Binding a DUF192 domain-containing protein posed a problem of mixed chemistry. The site was built mostly from loops, where aromatic side chains lay among arginines, glutamines and exposed backbone groups. A partner had to cover the greasy surfaces without stranding the polar groups beside them.

The target sequence was: MPHALHRHRLAAALLGLGLTGGAVALADPPPSRQPPPQWLPLEARWCPEPGRCIALEVADEPHEQAKGLQLRPALPPLRGMWFPFPRPTVARFWMHRTPEPLDMLFVAGGRVVAIETAAQPCPHLPCPSYGPAQRVEGVLELAAGQGAAQGIAVGTPVVIEPLQISPPQGAHP

The starting minibinder, 64 residues long, was: GQMLFLKKVTSTKEDAKKFAKEKLEKDPDYIYQVIERPDGKYYVYSFPDRDEESKKTVLENLNK

This is the structural model for those sequences.
């Protein structure tokens, strides 16, 4: 077992493929050129019910996912951050230096598959981490309590769409 | 919150701590944390952080 995992890790490193099975070692995100907090454009929305939409910042690059909502003040109601993955992955999230509590929604197969309700700030290491053992296509973070306020539960469909109003061209990913 | 990046899975805590310590000594831009999961294995995650107090705390915890 250890030798097989070792071979997979070495082969990925030597070939530059980055493809491994099981517990995949991801490439380190590039060093942050800008320290947290980060402020991303609102580029997406999710409407769990018609007419009630959550506007989303989108953290789709590794350095954005590593910063997330670190050092950010509380999200307003109907605001969130969407962390999409290019391929389903086993995601671990935490609250290190995130000063306000969050609901974390783990999304697979177009539905919420796990929720961490009111994950609490963790100003000092060590910090607990959150996430299901299954692969997810992305994670939504909302202010704590917003999951319940919006009727969101395990099984709730998740459809992420572009915001109706396009951002300035220089901000579009 | 923010994402953690998995770097290594080991069957013993000692191997995970050894890996994390070696990486912390060589990498000024990252911190490494060892997490035991319910499968009985030890997962080493990285995250970018240049804060020296955080690095010191992690090293102290890894030496316990």
């Amino acid at each position: 077992m250890p030798h097989a995992l070792h071979r997979h890790r070495l082969a990925a490193a030597l070939l530059g493929l980055g493809l491994t099975g099981g517990a995949v070692a991801l490439a380190d995100p590039p060093p942050s050129r800008q320290p947290p907090p980060q402020w991303l454009p609102l580029e997406a929305r999710w409407c769990p019910e018609p007419g009630r939409c959550i506007a989303l910042e989108v953290a789709d690059e590794p350095h954005e996912q590593a910063k997330g909502l670190q050092l950010r003040p509380a999200l307003p109601p109907l605001r969130g951050m969407w962390f999409p993955f290019p391929r389903p992955t086993v995601a671990r999230f935490w609250m290190h230096r995130t000063p306000e509590p969050l609901d974390m929604l783990f999304v697979a197969g177009g539905r919420v598959v796990a929720i961490e309700t009111a994950a609490q700030p963790c100003p000092h290491l060590p910090c607990p981490s959150y996430g299901p053992a299954q692969r997810v296509e992305g994670v939504l973070e909302l202010a704590a309590g917003q999951g319940a306020a919006q009727g969101i539960a395990v099984g709730t469909p998740v459809v992420i769409e572009p915001l109706q109003i396009s951002p300035p061209q220089g901000a579009h990913p | 919150g923010q994402m953690l990046f998995l770097k290594k899975v080991t069957s013993t805590k000692e191997d995970a701590k050894k890996f994390a310590k070696e990486k912390l000594e060589k990498d000024p831009d990252y911190i490494y944390q060892v997490i035991e999961r319910p499968d009985g294995k030890y997962y080493v995650y990285s995250f970018p952080d240049r804060d020296e107090e955080s690095k010191k705390t992690v090293l102290e915890n890894l030496n316990k």

Every structure here was computed, and each mutation's effect was judged from the modelled interface, with nothing measured. At the start, the binder's first four residues formed backbone hydrogen bonds with the target's Leu69, Trp94, Gln65 and Arg92, while its strands lay against Arg92, Trp94 and Leu125. Each candidate was built from the best so far, the working design, and compared with it.

The first candidate, G1L, brought a large predicted loss. The binder's Gly1 had hydrogen-bonded through its backbone to the target's Leu69, Thr98 and Glu141. Leucine added packing against Phe83, Phe93 and Met104, but the Glu141 bond vanished and the binder's Gln2 changed partners. A side chain here probably disturbed the terminal hydrogen bonds.

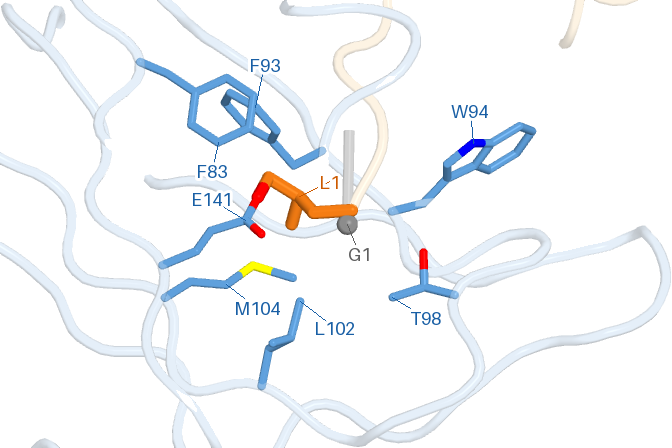
G1L near the target's Phe83, Phe93 and Glu141, with the old side chain gray, the new one orange and target residues blue. Throughout, dashed lines are the polar contacts of just the one model drawn; a bond that most other predictions lack is treated as absent in the text.

Q33F produced a predicted gain and became the working design. The binder's Gln33, on its second strand, had rested on the target's Trp94 and hydrogen-bonded to the Cys127 backbone. Phenylalanine kept only the Trp94 contact, suggesting that a nonpolar partner for the indole ring mattered more than that bond.

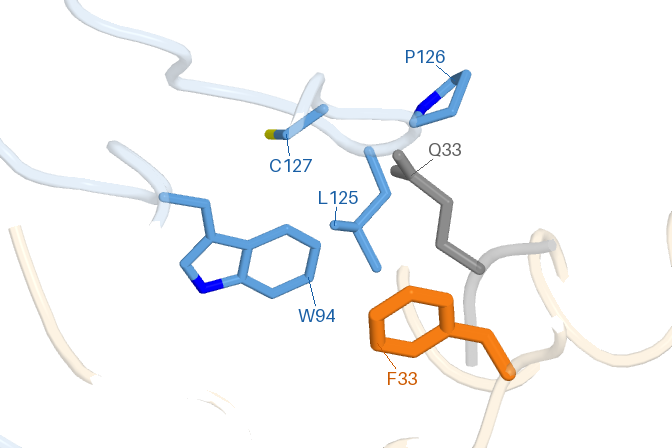
Q33F beside the target's Trp94, Leu125 and Cys127.

R37L with F47S gave a predicted gain, and both were carried forward. The binder's Arg37 had sat near the target's Arg92, so leucine plausibly relieved repulsion while packing on Arg92 and Ala133. Ser47 kept phenylalanine's contact with Trp94 but lost Leu125. The binder shifted, bringing its Tyr43 and Tyr45 to the target's Val90, and neither mutation could be credited alone.

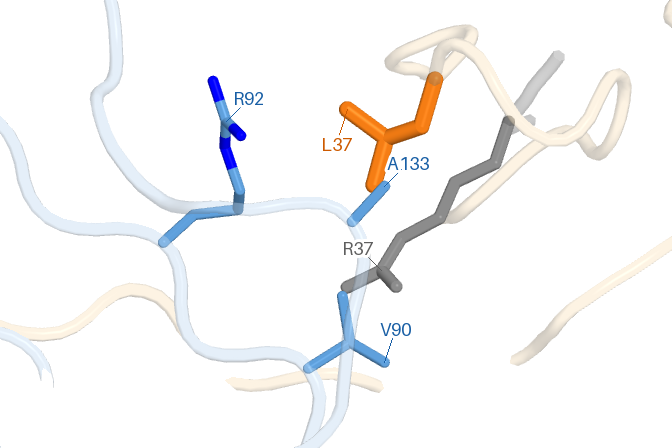
R37L with the target's Val90, Arg92 and Ala133.

Combining M3E, D49T and T57I led to a predicted loss. The binder's Glu3 retained methionine's contacts with the target's Gln65, Phe85 and Phe93, though it placed a negative charge against aromatic rings. Thr49 gave up aspartate's hydrogen bonds to Gln70 and His96, and Ile57 only grazed Pro126, where threonine had packed. Any of these could have contributed.

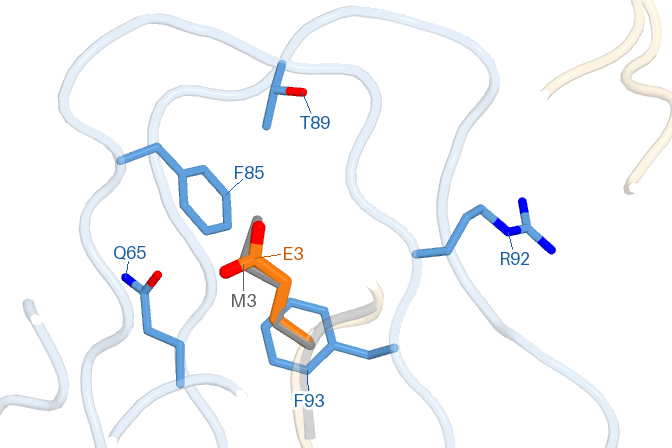
M3E among the target's Gln65, Phe85 and Phe93.

M3Q left the prediction essentially unchanged, and methionine stayed. Glutamine made the same backbone bond to the target's Gln65 and the same packing on Phe85 and Phe93, so this position apparently tolerated a polar side chain.

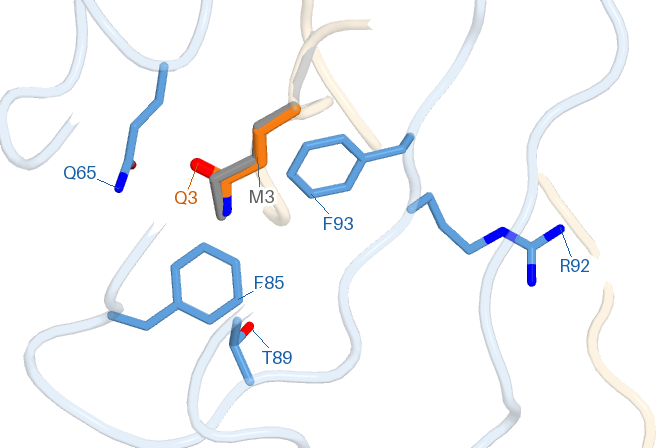
M3Q against the target's Gln65, Phe85 and Phe93.

A large predicted loss followed F5Y with I35N. The binder's Phe5 had lain on the target's helix at Pro62, Gln65 and Ala66. Tyrosine hydrogen-bonded to the Pro62 backbone but kept only the Ala66 packing. Asn35, like isoleucine, was marginal to the interface, yet the binder's nearby contacts with Val90 and Ala133 disappeared.

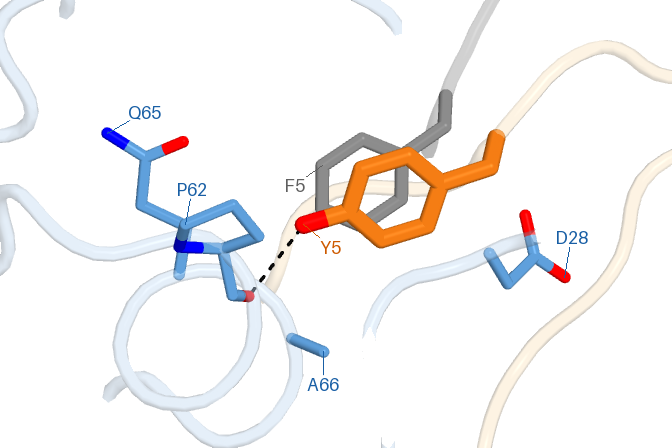
F5Y beside the target's Pro62, Gln65 and Ala66.

L4A came out as a predicted loss. The binder's Ala4 preserved the backbone bond to the target's Arg92 but lost leucine's packing on Arg92 and Trp94. It was probably too short to bridge those two side chains.

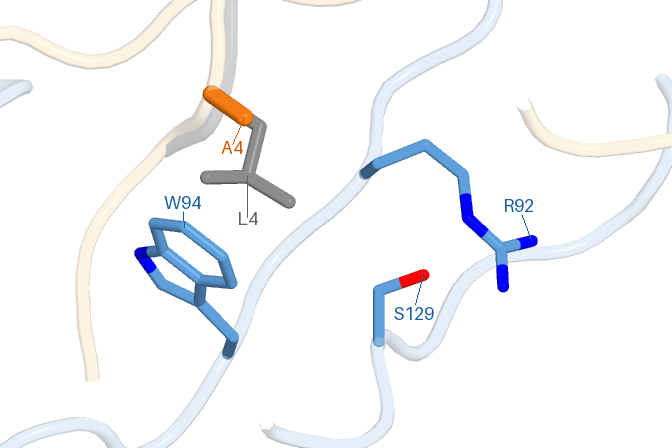
L4A with the target's Arg92, Trp94 and Ser129.

Together, Q2R, K7Y and Y43F caused a large predicted loss. The binder's Arg2 added hydrogen bonds but stopped packing on the target's Trp94, while Tyr7 gave up lysine's salt bridge to the target's Asp28. Phe43 no longer held Val90, and the binder's Tyr45 lost its bond there too. The blame could not be apportioned.

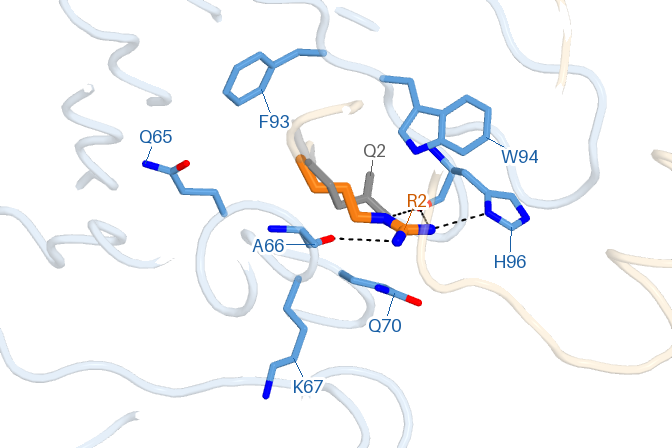
Q2R among the target's Ala66, Lys67, Gln70, Trp94 and His96.

F5M also registered a large predicted loss. Methionine reached only the target's Pro62, releasing Gln65 and Ala66. A flexible chain seemed a poor substitute for a flat ring spanning the helix surface.

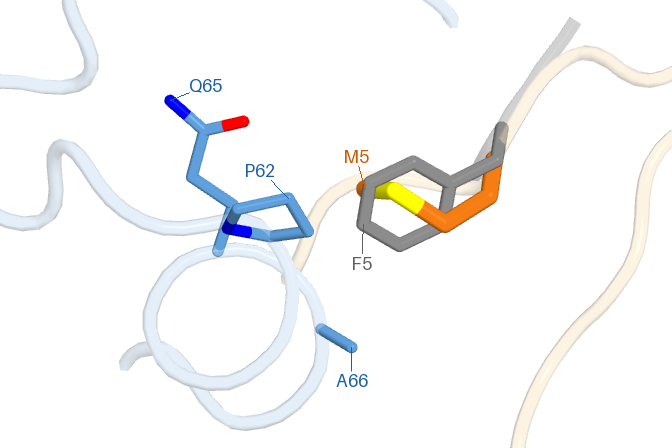
F5M at the target's Pro62, Gln65 and Ala66.

Pairing L37Y with S47Y resulted in a predicted loss. The binder's Tyr37 left the target's Arg92 and Ala133 for Leu15 and Gly16, while Tyr47 added hydrogen bonds to Ala66 and Gln70. The binder moved, perhaps to accommodate the extra bulk, and its Gly1, Phe5 and Tyr43 each lost a contact.

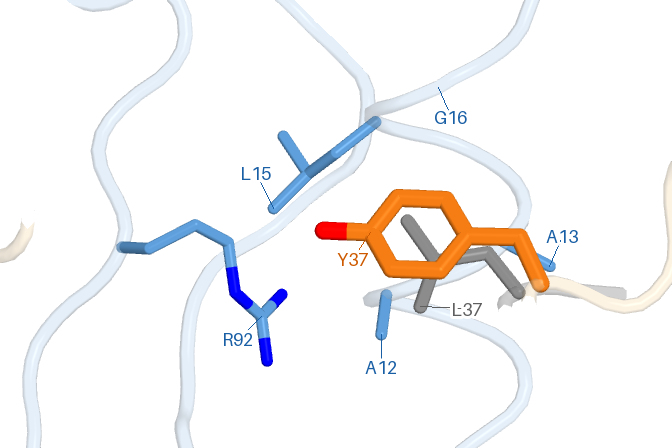
L37Y near the target's Leu15, Gly16 and Arg92, with the old binder overlaid on the new pose.

On its own, F5Y yielded a predicted loss. Tyrosine again traded packing on the target's Pro62 and Gln65 for a backbone hydrogen bond, apparently a poor exchange. The drop was smaller than with I35N included, implying that the binder's Asn35 had added a cost of its own.

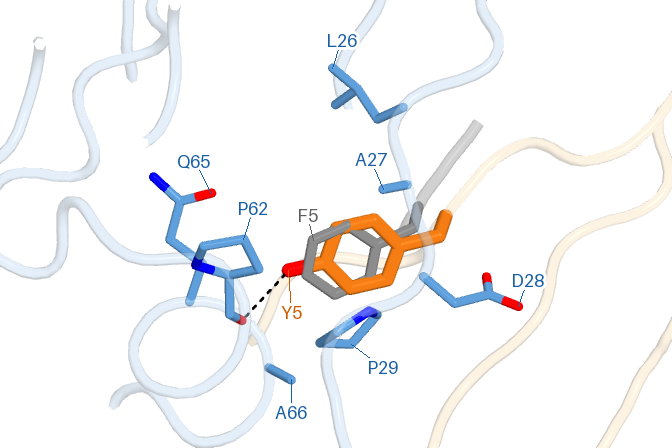
F5Y with the target's Pro62, Gln65, Ala66 and Asp28.

For Q2Y with F5A, the outcome was a predicted loss. The binder's Tyr2 kept glutamine's packing and added contact with the target's His96, but Ala5 lost hold of the helix. The missing ring was a plausible cause, although Tyr2's effect could not be separated.

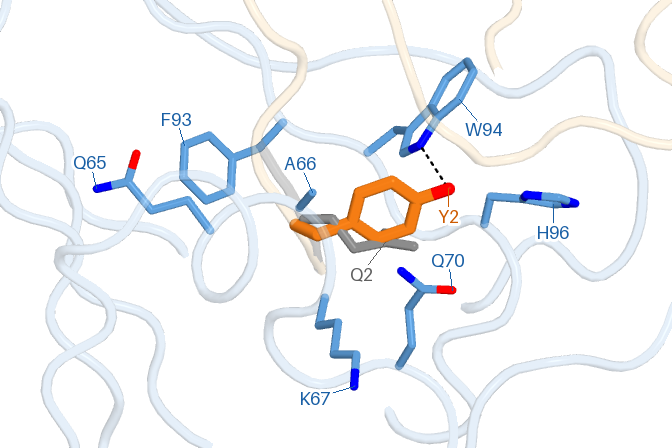
Q2Y among the target's Lys67, Gln70, Trp94 and His96.

I31M, I35V and Y43E combined for a large predicted loss. The binder's positions 31 and 35 had only glancing contacts before and after. Glu43 abandoned tyrosine's packing on the target's Val90, and as the binder shifted, its Tyr45 lost the Val90 backbone bond. A carboxylate likely suited that nonpolar patch poorly.

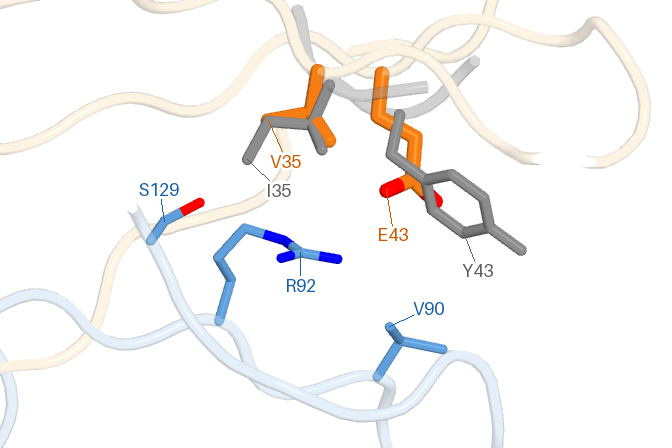
I35V and Y43E near the target's Val90, Arg92 and Ser129.

The trio K7L, D29K and P48I produced a predicted loss. The binder's Leu7 could not keep the salt bridge to the target's Asp28, Lys29 lost aspartate's contact with Pro31, and Ile48 merely brushed Ala66, where proline had packed. New contacts in the shifted pose apparently did not compensate.

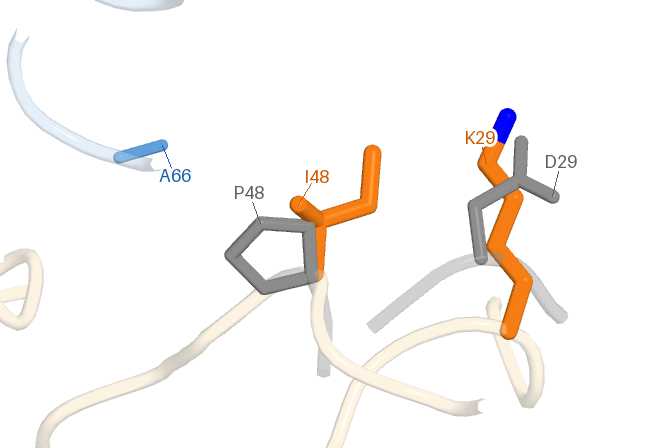
P48I and D29K with the target's Ala66, the old binder overlaid on the new pose.

L4M, L6A and L37E brought a large predicted loss. The binder's Met4 extended its packing to the target's Phe93 and Ser129, Ala6 lost a faint touch on Thr89 and Val90, and Glu37 formed a salt bridge with Arg92. However, the binder moved, and its Tyr43 and Tyr45 let go of Val90, which may have outweighed the new ion pair.

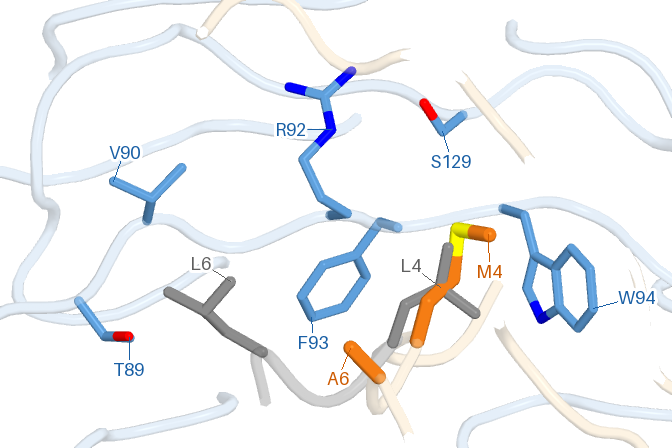
L4M and L6A near the target's Val90, Arg92, Phe93 and Trp94.

Q2W with D49S ended in a predicted loss. The binder's Trp2 kept glutamine's contacts and also packed on the target's His96, but Ser49 lost aspartate's bonds to Gln70 and His96. The pose shifted, and the binder's Gly1 lost its bond to Thr98. Either the larger ring or the missing carboxylate could have been responsible.

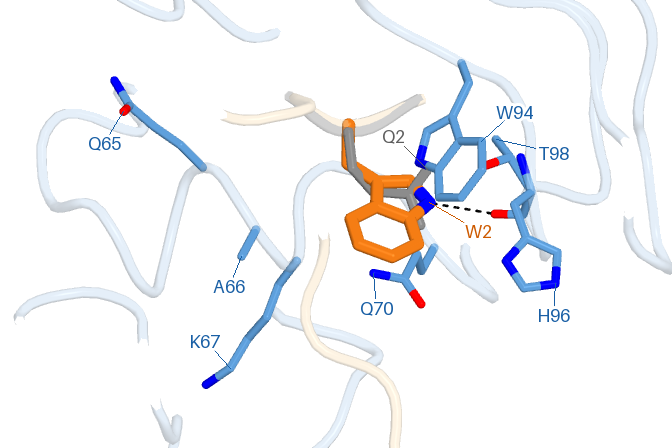
Q2W among the target's Gln70, Trp94, His96 and Thr98.

M3R, F33L and N61L delivered a predicted gain, and all three joined the working design. The binder's Arg3 kept methionine's packing and added a hydrogen bond to the target's Gln65. Leu33 still covered Trp94, consistent with a preference for nonpolar character over aromaticity as such. Leu61, on the binder's second helix, just reached Pro126, whereas asparagine had made no lasting contact. Their separate contributions remained unknown.

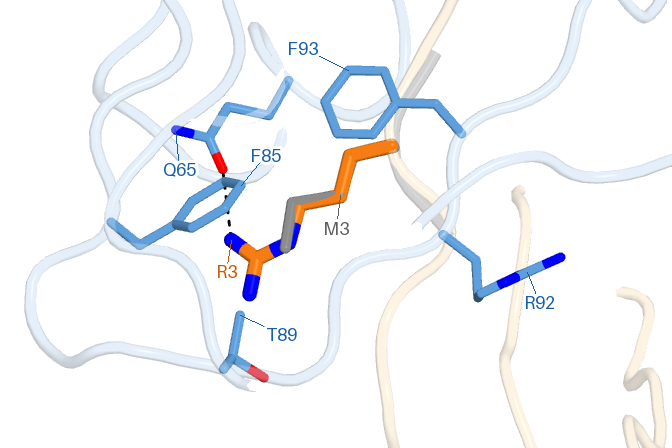
M3R against the target's Gln65, Phe85 and Phe93.

R3V with E52H made no appreciable predicted difference and was not kept. The binder's Val3 lost arginine's extra hydrogen bond to the target's Gln65 but added packing on Phe83. Neither residue at position 52 engaged the target steadily. Position 3 again appeared accommodating.

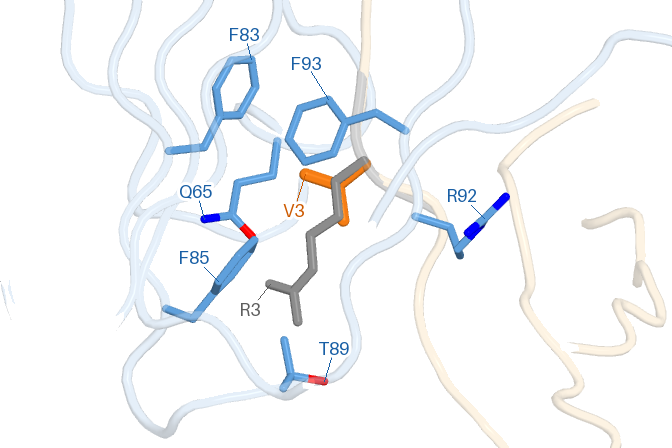
R3V among the target's Gln65, Phe83, Phe85 and Phe93.

The best design overall carried M3R, Q33L, R37L, F47S and N61L. It showed a large predicted gain over the start, and its interface was modelled with confidence.

Its sequence was: GQRLFLKKVTSTKEDAKKFAKEKLEKDPDYIYLVIELPDGKYYVYSSPDRDEESKKTVLELLNK

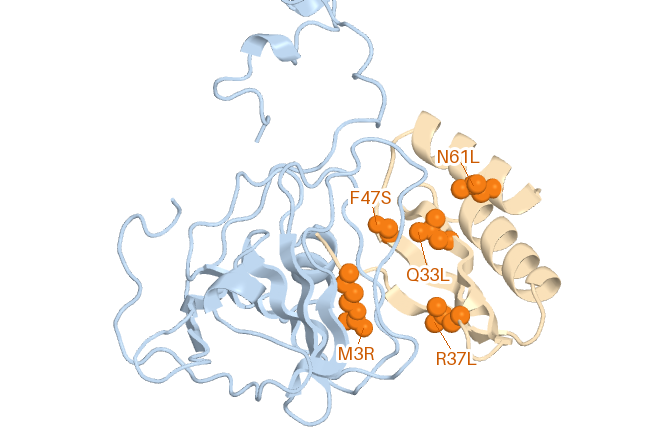
The final complex, with the target pale blue, the binder pale orange and side chains that differ from the start as orange spheres.

The predictions favored a binder anchored by the backbone of its first four residues. They preferred glycine at position 1, leucine at 4 to bridge the target's Arg92 and Trp94, and phenylalanine at 5 to cover Pro62, Gln65 and Ala66. Position 3 accepted methionine, glutamine, arginine or valine. Glutamine remained at 2, although its replacements were never tested alone.

Along the binder's strands, the predictions favored a nonpolar residue at 33 against the target's Trp94 and, less certainly, leucine at 37 near Arg92 and Ala133. The binder's Tyr43 and Tyr45 held Val90, and its Asp49 and Asp51 paired with Arg97 in the final model. The clearest things to avoid were bulk at position 1, trimming position 4 and replacing the ring at 5, even with tyrosine. Mutation sets that loosened the hold on Val90 also fared poorly in prediction, even when they added hydrogen bonds or salt bridges elsewhere.